User: The target is an HTH arsR-type domain-containing protein.

Target sequence: MFRLLIKVGPEGMLAGEIGDALGVKQNTMSANLSVLTHAGLIRNLREGRSIRYFADMDGVRVLLQFLMEDCCGGRKEMCQPIIEEIACAC

Starting antibody Fv: VH: EVKLEESGGGLVQPGGSMKLSCAASGFTFSKVSMDWVRQSPEKGLEWVAEIFSKSKNYAIHYAESVKGRFTVSRDDSKSSVYLQMNSLRAEDTGIYYCSGITRQYWGQGTLVTVSA VL: QVVLTQSPGIMSASPGEKVTITCSASSSVDEVYWFQQKPGTSPKLWIYSTSNLMSGVPARFRGSGSGTSYSLTISRMEAEDAATYYCQQNEYDYITFGGGTKLEIK

The two are predicted to dock like this:
């Protein structure tokens, strides 16, 4: 779900489009979207009577910073391989 | 990068007509709704019209102040949205913005002046 | 149609001062959006769904409210925050903006 929104880019996706792309029922999708929204990983904006969802890359940055803050246990050499694996191949 | 670029503004007499264009790039234009929003010193920002995507059957909504005089349209093959303005009035004067993707992206605006 | 009334229309604040801008709706709405606009530039979406900051918006900004009463707060005014702020609602088929609040730095 979240990776789908990253891949789509700036236009985002309507809830129905996400459900169709993933083959997921409405109830399961709504619960997952709520969790991602609460975690700050996606944005939801109203488009007419629908809601459009977007990946929130600032939220991703904040989450990664939080996770990496304690990952190394004070040993930077243990974090370097992890940082290199998650670096964008842009 | 998302880019919106308005054109077609200028000076027009009351009762006249003018057509604005907005060219979009950097996203799949056909999947999103687009808006026209205008701005004047007297009223600030004022929404004008919204045209929805193909998935919403190209539904269109207008502000009451322009209904019957303005027509919004889009051409997905050219990634463009248009605003045909007829029976122009002095109160239609302002900067006209194209905006899209739920008003997250805006063009630079084009000035429309309705004056005798 | 829902009318959004912003208050004040214009204000000044010193650096470090707390700023509160209000947006009152003529009937209840689910949420509001806030836009920032600096002179000679286009509006920017600043706060969405009442309280969520857009990417790149400083943490000193806060949105709050419900029903007919909404606000944008800056905890400590900075010179770069001088701008005009608009609230917006998009309930149903109509979109309306507030009249704007021009915030100046002293």
């Amino acid at each position: 779900m979240f990776r789908l929104l990253i891949k789509v880019g700036p236009e985002g996706m309507l809830a129905g489009e996400i459900g169709d792309a993933l083959g997921v029922k409405q109830n399961t999708m709504s619960a997952n979207l709520s969790v991602l929204t609460h975690a700050g990983l996606i944005r939801n904006l109203r488009e007419g009577r629908s809601i459009r969802y977007f990946a929130d890359m600032d939220g991703v940055r904040v989450l990664l910073q939080f996770l990496m803050e304690d990952c190394c246990g004070g040993r930077k050499e243990m974090c370097q391989p992890i940082i290199e694996e998650i670096a964008c191949a842009c | 990068e998302v880019k919106l670029e308005e054109s077609g503004g200028g000076l027009v007499q009351p009762g006249g007509s003018m057509k604005l264009s907005c060219a979009a790039s950097g996203f799949t234009f056909s999947k999103v709704s687009m808006d026209w929003v205008r701005q004047s010193p007297e009223k600030g920002l004022e929404w004008v019209a919204e045209i929805f995507s193909k998935s919403k059957n190209y539904a269109i909504h207008y502000a009451e102040s322009v209904k019957g005089r303005f027509t919004v349209s889009r051409d997905d093959s050219k990634s463009s949205v248009y605003l045909q303005m007829n029976s122009l009035r002095a109160e239609d004067t302002g900067i006209y913005y194209c905006s899209g993707i739920t008003r997250q992206y805006w063009g630079q605006g084009t000035l429309v002046t309705v004056s005798a | 149609q829902v009318v959004l009334t912003q208050s004040p229309g214009i204000m000044s604040a010193s650096p470090g001062e707390k700023v509160t801008i209000t947006c009152s709706a003529s009937s209840s709405v689910d949420e509001v959006y806030w836009f920032q606009q600096k002179p000679g530039t286009s509006p920017k979406l600043w706060i969405y769904s009442t309280s969520n900051l857009m990417s790149g918006v400083p943490a000193r900004f806060r949105g709050s409210g419900s029903g007919t009463s909404y606000s944008l707060t800056i905890s400590r005014m900075e010179a770069e925050d001088a701008a005009t702020y608009y609230c917006q609602q998009n309930e149903y088929d109509y979109i309306t903006f507030g009249g704007g609040t021009k915030l100046e730095i002293k």

All structures and binding effects discussed here are predicted by computation, and none comes from an experiment.

With each chain numbered sequentially, the first mutant is VL E91->Q. E91, in CDR-L3, only grazes target R46. What happens without its charge?

Reply: The modelled interaction stays about the same. Q91 is just as marginal a neighbour of R46, so the charge probably contributes little from this position. The starting design remains the running best.

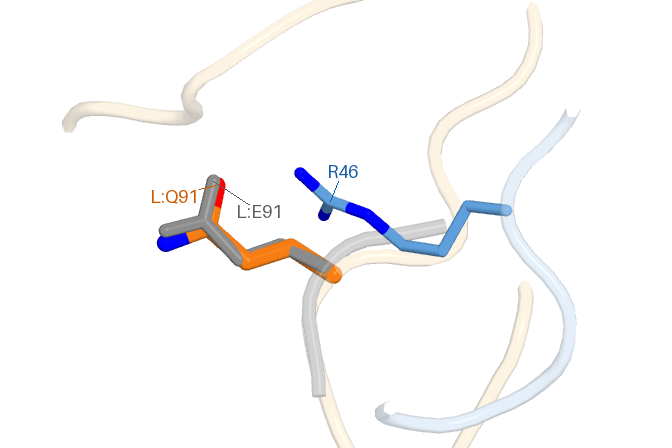
VL E91->Q beside target R46, with the old side chain in gray, the new one in orange and target residues in blue. Only one of the repeated predictions is pictured each time, with dashes for its possible hydrogen bonds; a bond that most other predictions lack is treated as absent in the text.

User: VH V32, in CDR-H1, rests against target E11. What does V32->Y do?

Reply: It brings a large predicted loss, and the mutation is dropped. The mutant cannot be placed reliably on the target, so there are no new contacts to describe. A plausible reading is that the space valine occupies is too small for an aromatic ring.

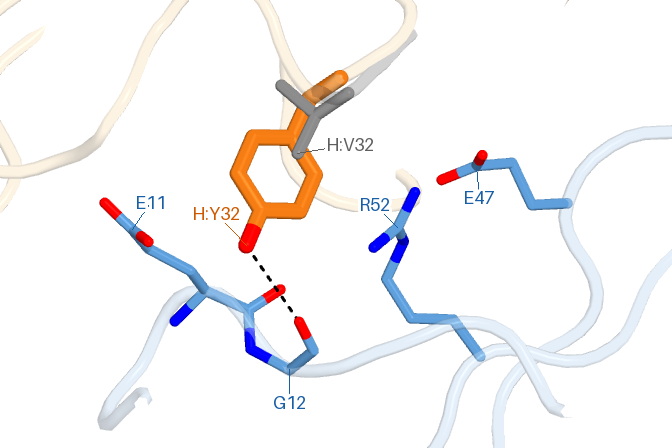
VH V32->Y with target E11, G12, E47 and R52.

User: In CDR-H3, VH I101 lies against target P10, E11 and F54. How about I101->L?

Reply: The modelled interaction gets weaker, so isoleucine stays. Leucine still reaches P10 and E11 but loses F54. The two side chains are the same size and branch at different points, which suggests that this hydrophobic patch is sensitive to shape.

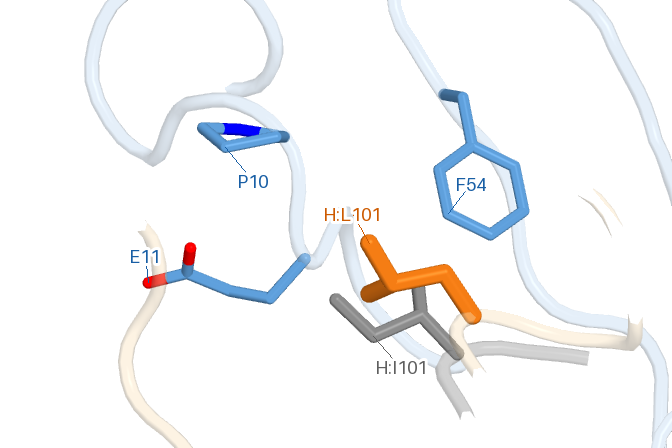
VH I101->L with target P10, E11 and F54.

User: VH S55, in CDR-H2, only brushes target L14 and E17. What comes of S55->R?

Reply: This is a predicted gain, and the mutant becomes the running best. R55 lies along target G16 and E17, hydrogen bonds to the G16 backbone and forms a salt bridge with D20. A long, positively charged side chain seems to suit this acidic helix, which serine hardly reaches. Elsewhere, VH F27 now touches target E11, and the backbone of VH S33 gains a hydrogen bond to target E47.

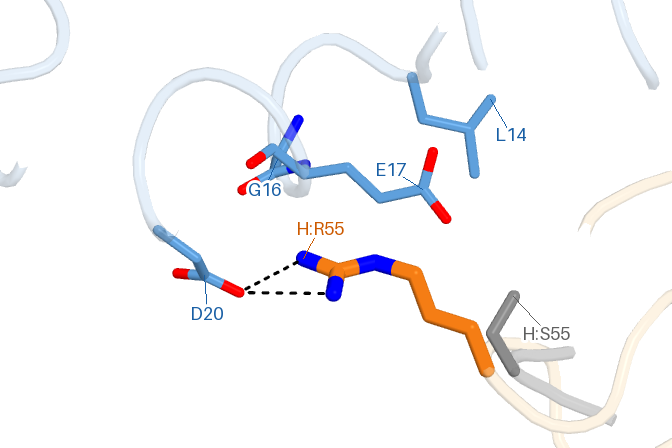
VH S55->R with target L14, G16, E17 and D20.

User: That VH S33, in CDR-H1, sits against target E47 and hydrogen bonds to it through both backbone and side chain. What about S33->A?

Reply: The modelled interaction gets stronger, and A33 joins R55 in the running best. Alanine gives up the side-chain hydrogen bond while keeping the backbone bond and the close contact with E47. The hydroxyl may not have repaid the cost of shedding its water, whereas a methyl group fills the spot without that penalty.

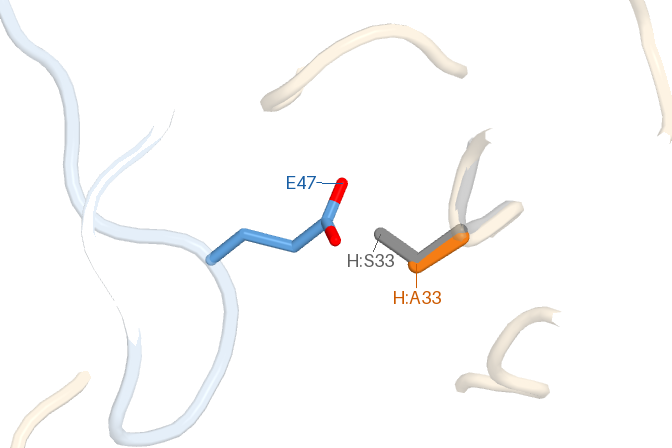
VH S33->A with target E47.

User: VL Y33, in CDR-L1, leans on target L45 and hydrogen bonds to the backbone of target R46. How does Y33->H fare?

Reply: It gives a predicted gain and is carried into the running best. H33 makes only a glancing contact with L45, and the hydrogen bond is gone. VH T102 also loses a contact with target R52, and VL N90 no longer nestles against R46. These contacts, all of them losses, do not explain the improvement.

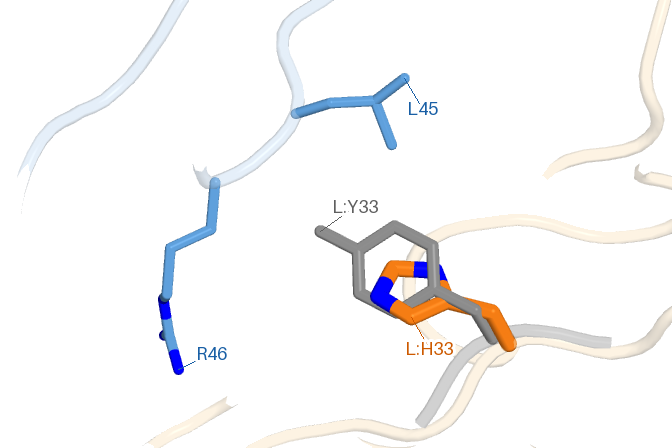
VL Y33->H with target L45 and R46.

User: VH Q104, in CDR-H3, hydrogen bonds to target R43 and touches target L45. What is the effect of Q104->W?

Reply: The result is a predicted loss, and the running best keeps glutamine. Tryptophan lies against target L45 and F54 but makes no hydrogen bond to R43. The added hydrophobic contact apparently does not make up for the polar one.

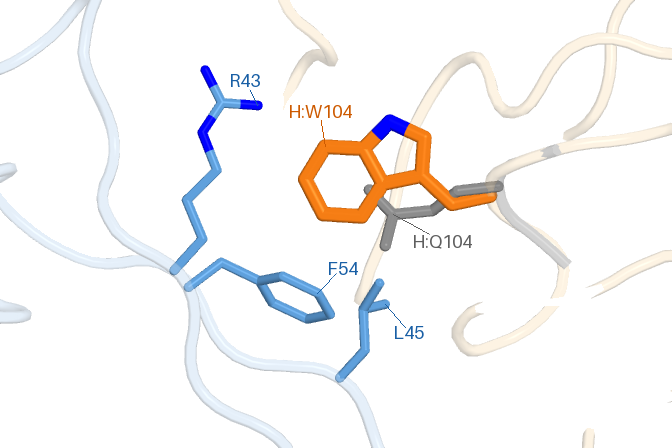
VH Q104->W with target R43, L45 and F54.

User: And VH Q104->L, replacing the same contacts with target R43 and L45?

Reply: The modelled interaction gets weaker here too, and the mutation is set aside. L104 touches target F54 alone. VL L45 picks up a contact with the target's own L45, while VH T28 loses some contact with target E11 and VH I101 leaves target P10. Both replacements lack the bond to R43, which points to the glutamine amide as the useful feature.

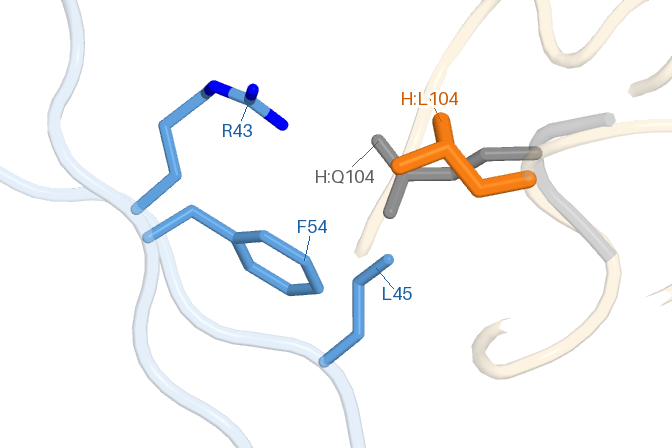
VH Q104->L with target R43, L45 and F54.

User: VH T102, also in CDR-H3, sits against target L45 and E47. What happens with T102->W?

Reply: The modelled interaction gets much weaker, so T102 is retained. No dependable bound arrangement emerges for this mutant. Threonine lies close against a target strand, and there is probably no room there for an indole ring.

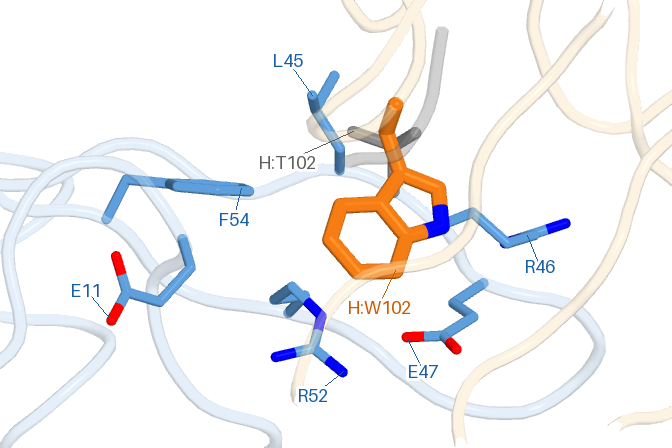
VH T102->W with target E11, L45, R46, E47, R52 and F54.

User: Back at VH I101, with its contacts to target P10, E11 and F54, what does I101->A do?

Reply: A large predicted loss follows, and the running best is unchanged. The binding geometry is too uncertain to read contacts from. Alanine would be expected to leave a gap over P10 and F54. Together with the leucine result, this suggests that the position needs both the bulk and the shape of isoleucine.

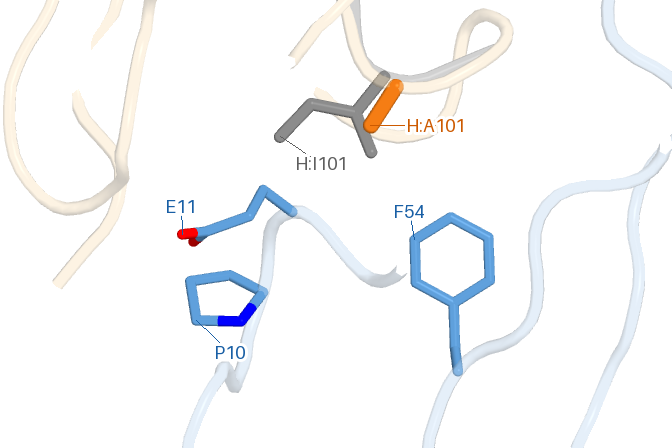
VH I101->A with target P10, E11 and F54.

User: VH F27, in CDR-H1, touches target E11 in the running best. What about F27->G?

Reply: There is no appreciable predicted change, and F27 stays. Glycine only skims E11, and VH T28 loses some contact with that residue as well. Since the whole ring can go at so little cost, its contact is probably peripheral.

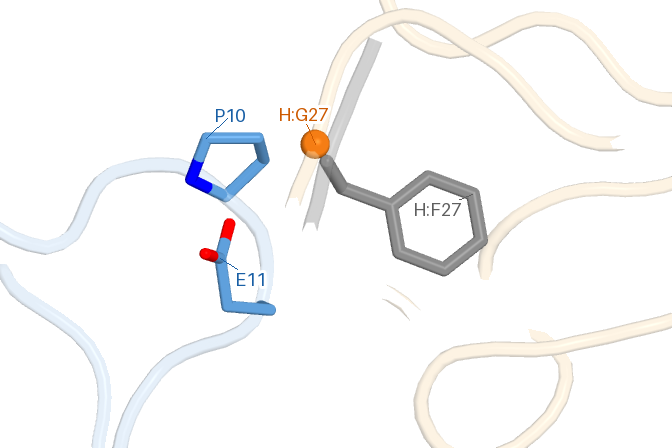
VH F27->G with target P10 and E11.

User: And if that ring beside target E11 takes on a hydroxyl, as in VH F27->Y?

Reply: The modelled interaction holds about level, so the mutation is not kept. Tyrosine rests against E11 as phenylalanine does, and no new hydrogen bond to the target appears. Binding seems fairly indifferent to the side chain here.

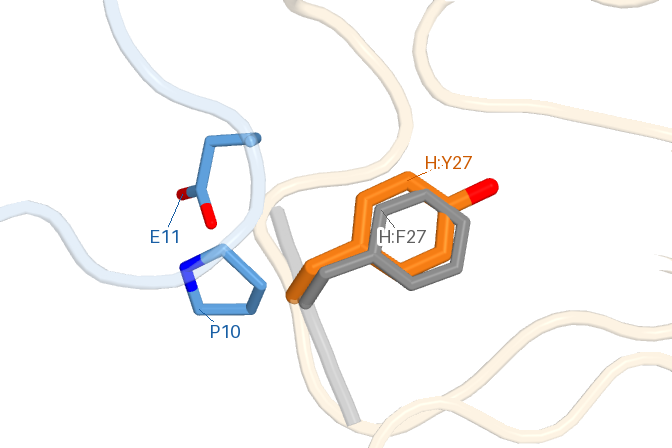
VH F27->Y with target P10 and E11.

User: How does VH T102->F turn out, where threonine contacts target L45 and E47?

Reply: It is a large predicted loss, and threonine again stays. As with tryptophan, the prediction settles on no trustworthy complex. Both aromatic residues may simply be too big, though these mutants cannot separate crowding from the loss of threonine's hydroxyl or branching.

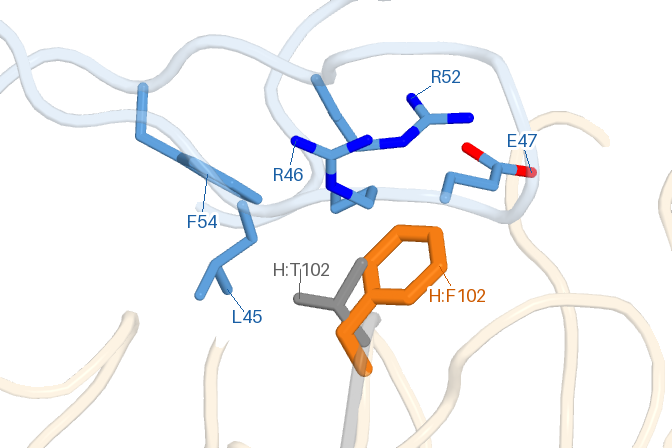
VH T102->F with target L45, R46, E47, R52 and F54.

User: VH A33 lies against target E47 and hydrogen bonds to it through the backbone. What does A33->G give?

Reply: The modelled interaction gets weaker, and alanine is kept. Glycine loses the hydrogen bond and scarcely meets E47. VH T28 also loses some contact with target E11, and VH V32 parts from target R52. The methyl group likely both fills space and steadies CDR-H1, which would explain why alanine does better than flexible glycine as well as polar serine.

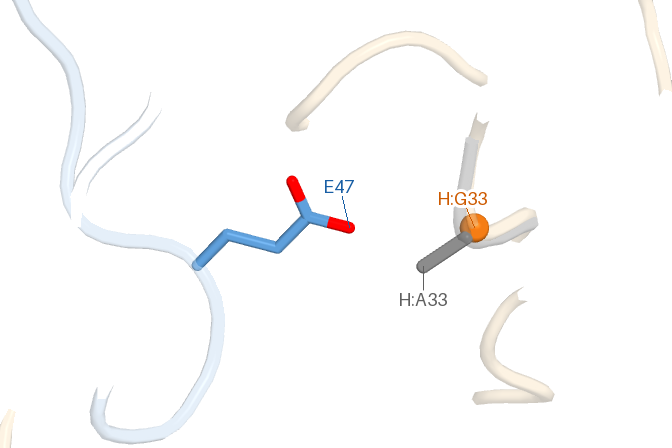
VH A33->G with target E47.

User: VH R55 runs along target G16 and E17, with a hydrogen bond to the G16 backbone and a salt bridge to D20. What about R55->Y?

Reply: That produces a predicted loss, so arginine remains. Tyrosine makes only faint contact with E17, and the bonds to G16 and D20 disappear. VH V32 also loses target R52, and VH A33 its backbone bond to target E47. With serine and tyrosine both behind arginine, the helix appears to reward reach combined with positive charge, rather than bulk alone.

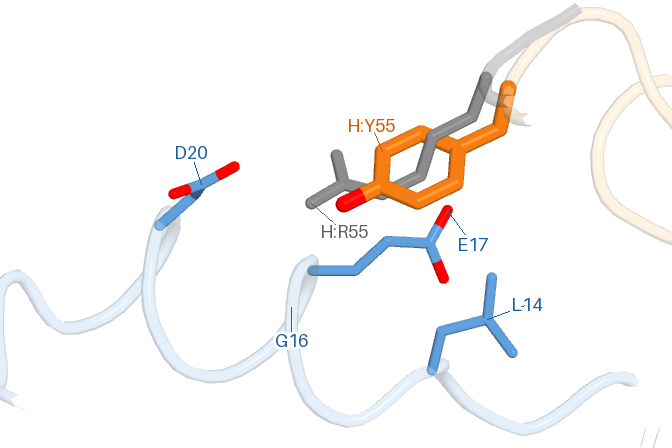
VH R55->Y with target L14, G16, E17 and D20.

User: VL E91 is still at the fringe of target R46. What does E91->T do?

Reply: The modelled interaction is essentially unchanged, and E91 stays in the running best. Threonine hardly engages R46 either. Glutamate, glutamine and threonine all behave alike, so the position probably lies too far out to matter much.

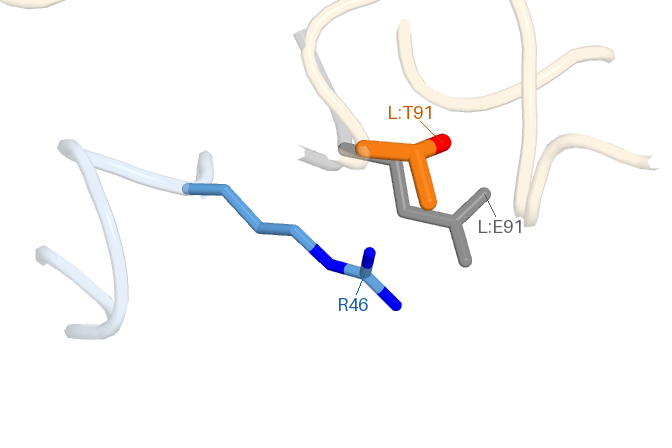
VL E91->T beside target R46.

User: VH K31, in CDR-H1, hydrogen bonds to target R52 through its backbone. How does K31->R compare?

Reply: It makes no real predicted difference and is not adopted. R31 forms the same backbone bond to R52. That is presumably why the swap matters so little: the contact uses atoms common to both residues, and the positive charge is preserved.

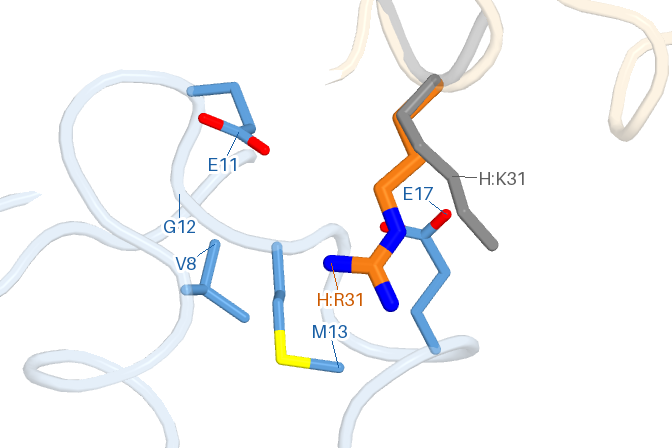
VH K31->R with target V8, E11, G12, M13 and E17.

User: Which design comes out best overall, and what does this target want from a binder?

Reply: The best design carries VH S33->A + VH S55->R + VL Y33->H. Its modelled interaction is much stronger than that of the starting design, although the predicted interface is only moderately certain.

Final sequence: VH: EVKLEESGGGLVQPGGSMKLSCAASGFTFSKVAMDWVRQSPEKGLEWVAEIFSKRKNYAIHYAESVKGRFTVSRDDSKSSVYLQMNSLRAEDTGIYYCSGITRQYWGQGTLVTVSA VL: QVVLTQSPGIMSASPGEKVTITCSASSSVDEVHWFQQKPGTSPKLWIYSTSNLMSGVPARFRGSGSGTSYSLTISRMEAEDAATYYCQQNEYDYITFGGGTKLEIK

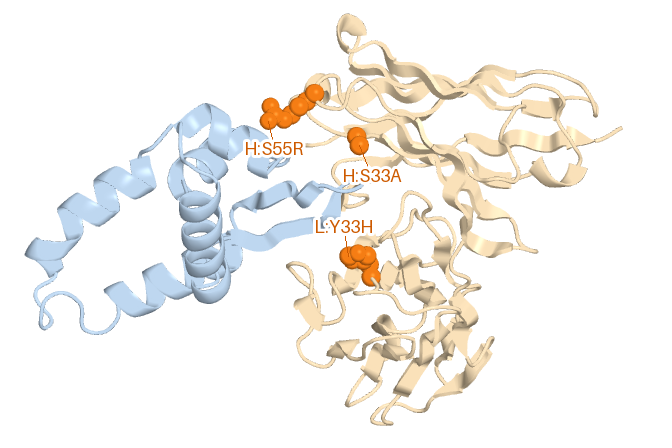
The whole final complex, with the target in pale blue, the binder in pale orange and the side chains that differ from the start as orange spheres.

The predictions favor a closely fitted CDR-H3. They prefer isoleucine at VH 101 over target P10, E11 and F54, compact threonine at VH 102 against target L45 and E47, and glutamine at VH 104 to hydrogen bond with target R43. In CDR-H1 they favor small side chains, with valine at VH 32 and alanine at VH 33 beside target E47. At VH 55 they favor the length and positive charge of arginine, which reaches target G16, E17 and D20. Histidine does better than tyrosine at VL 33, for reasons the contacts leave open.

VL D30 and D93 form modelled salt bridges with target R46 and R49, but no mutant tests their worth. VH 27 and VL 91 tolerate the replacements tried, as VH 31 does arginine, without any predicted gain.

The changes the predictions argue against most strongly are aromatic rings at VH 32 or 102 and alanine at VH 101. They also disfavor leucine at VH 101, glycine at VH 33, tyrosine at VH 55, and trading the hydrogen bond at VH 104 for hydrophobic contact.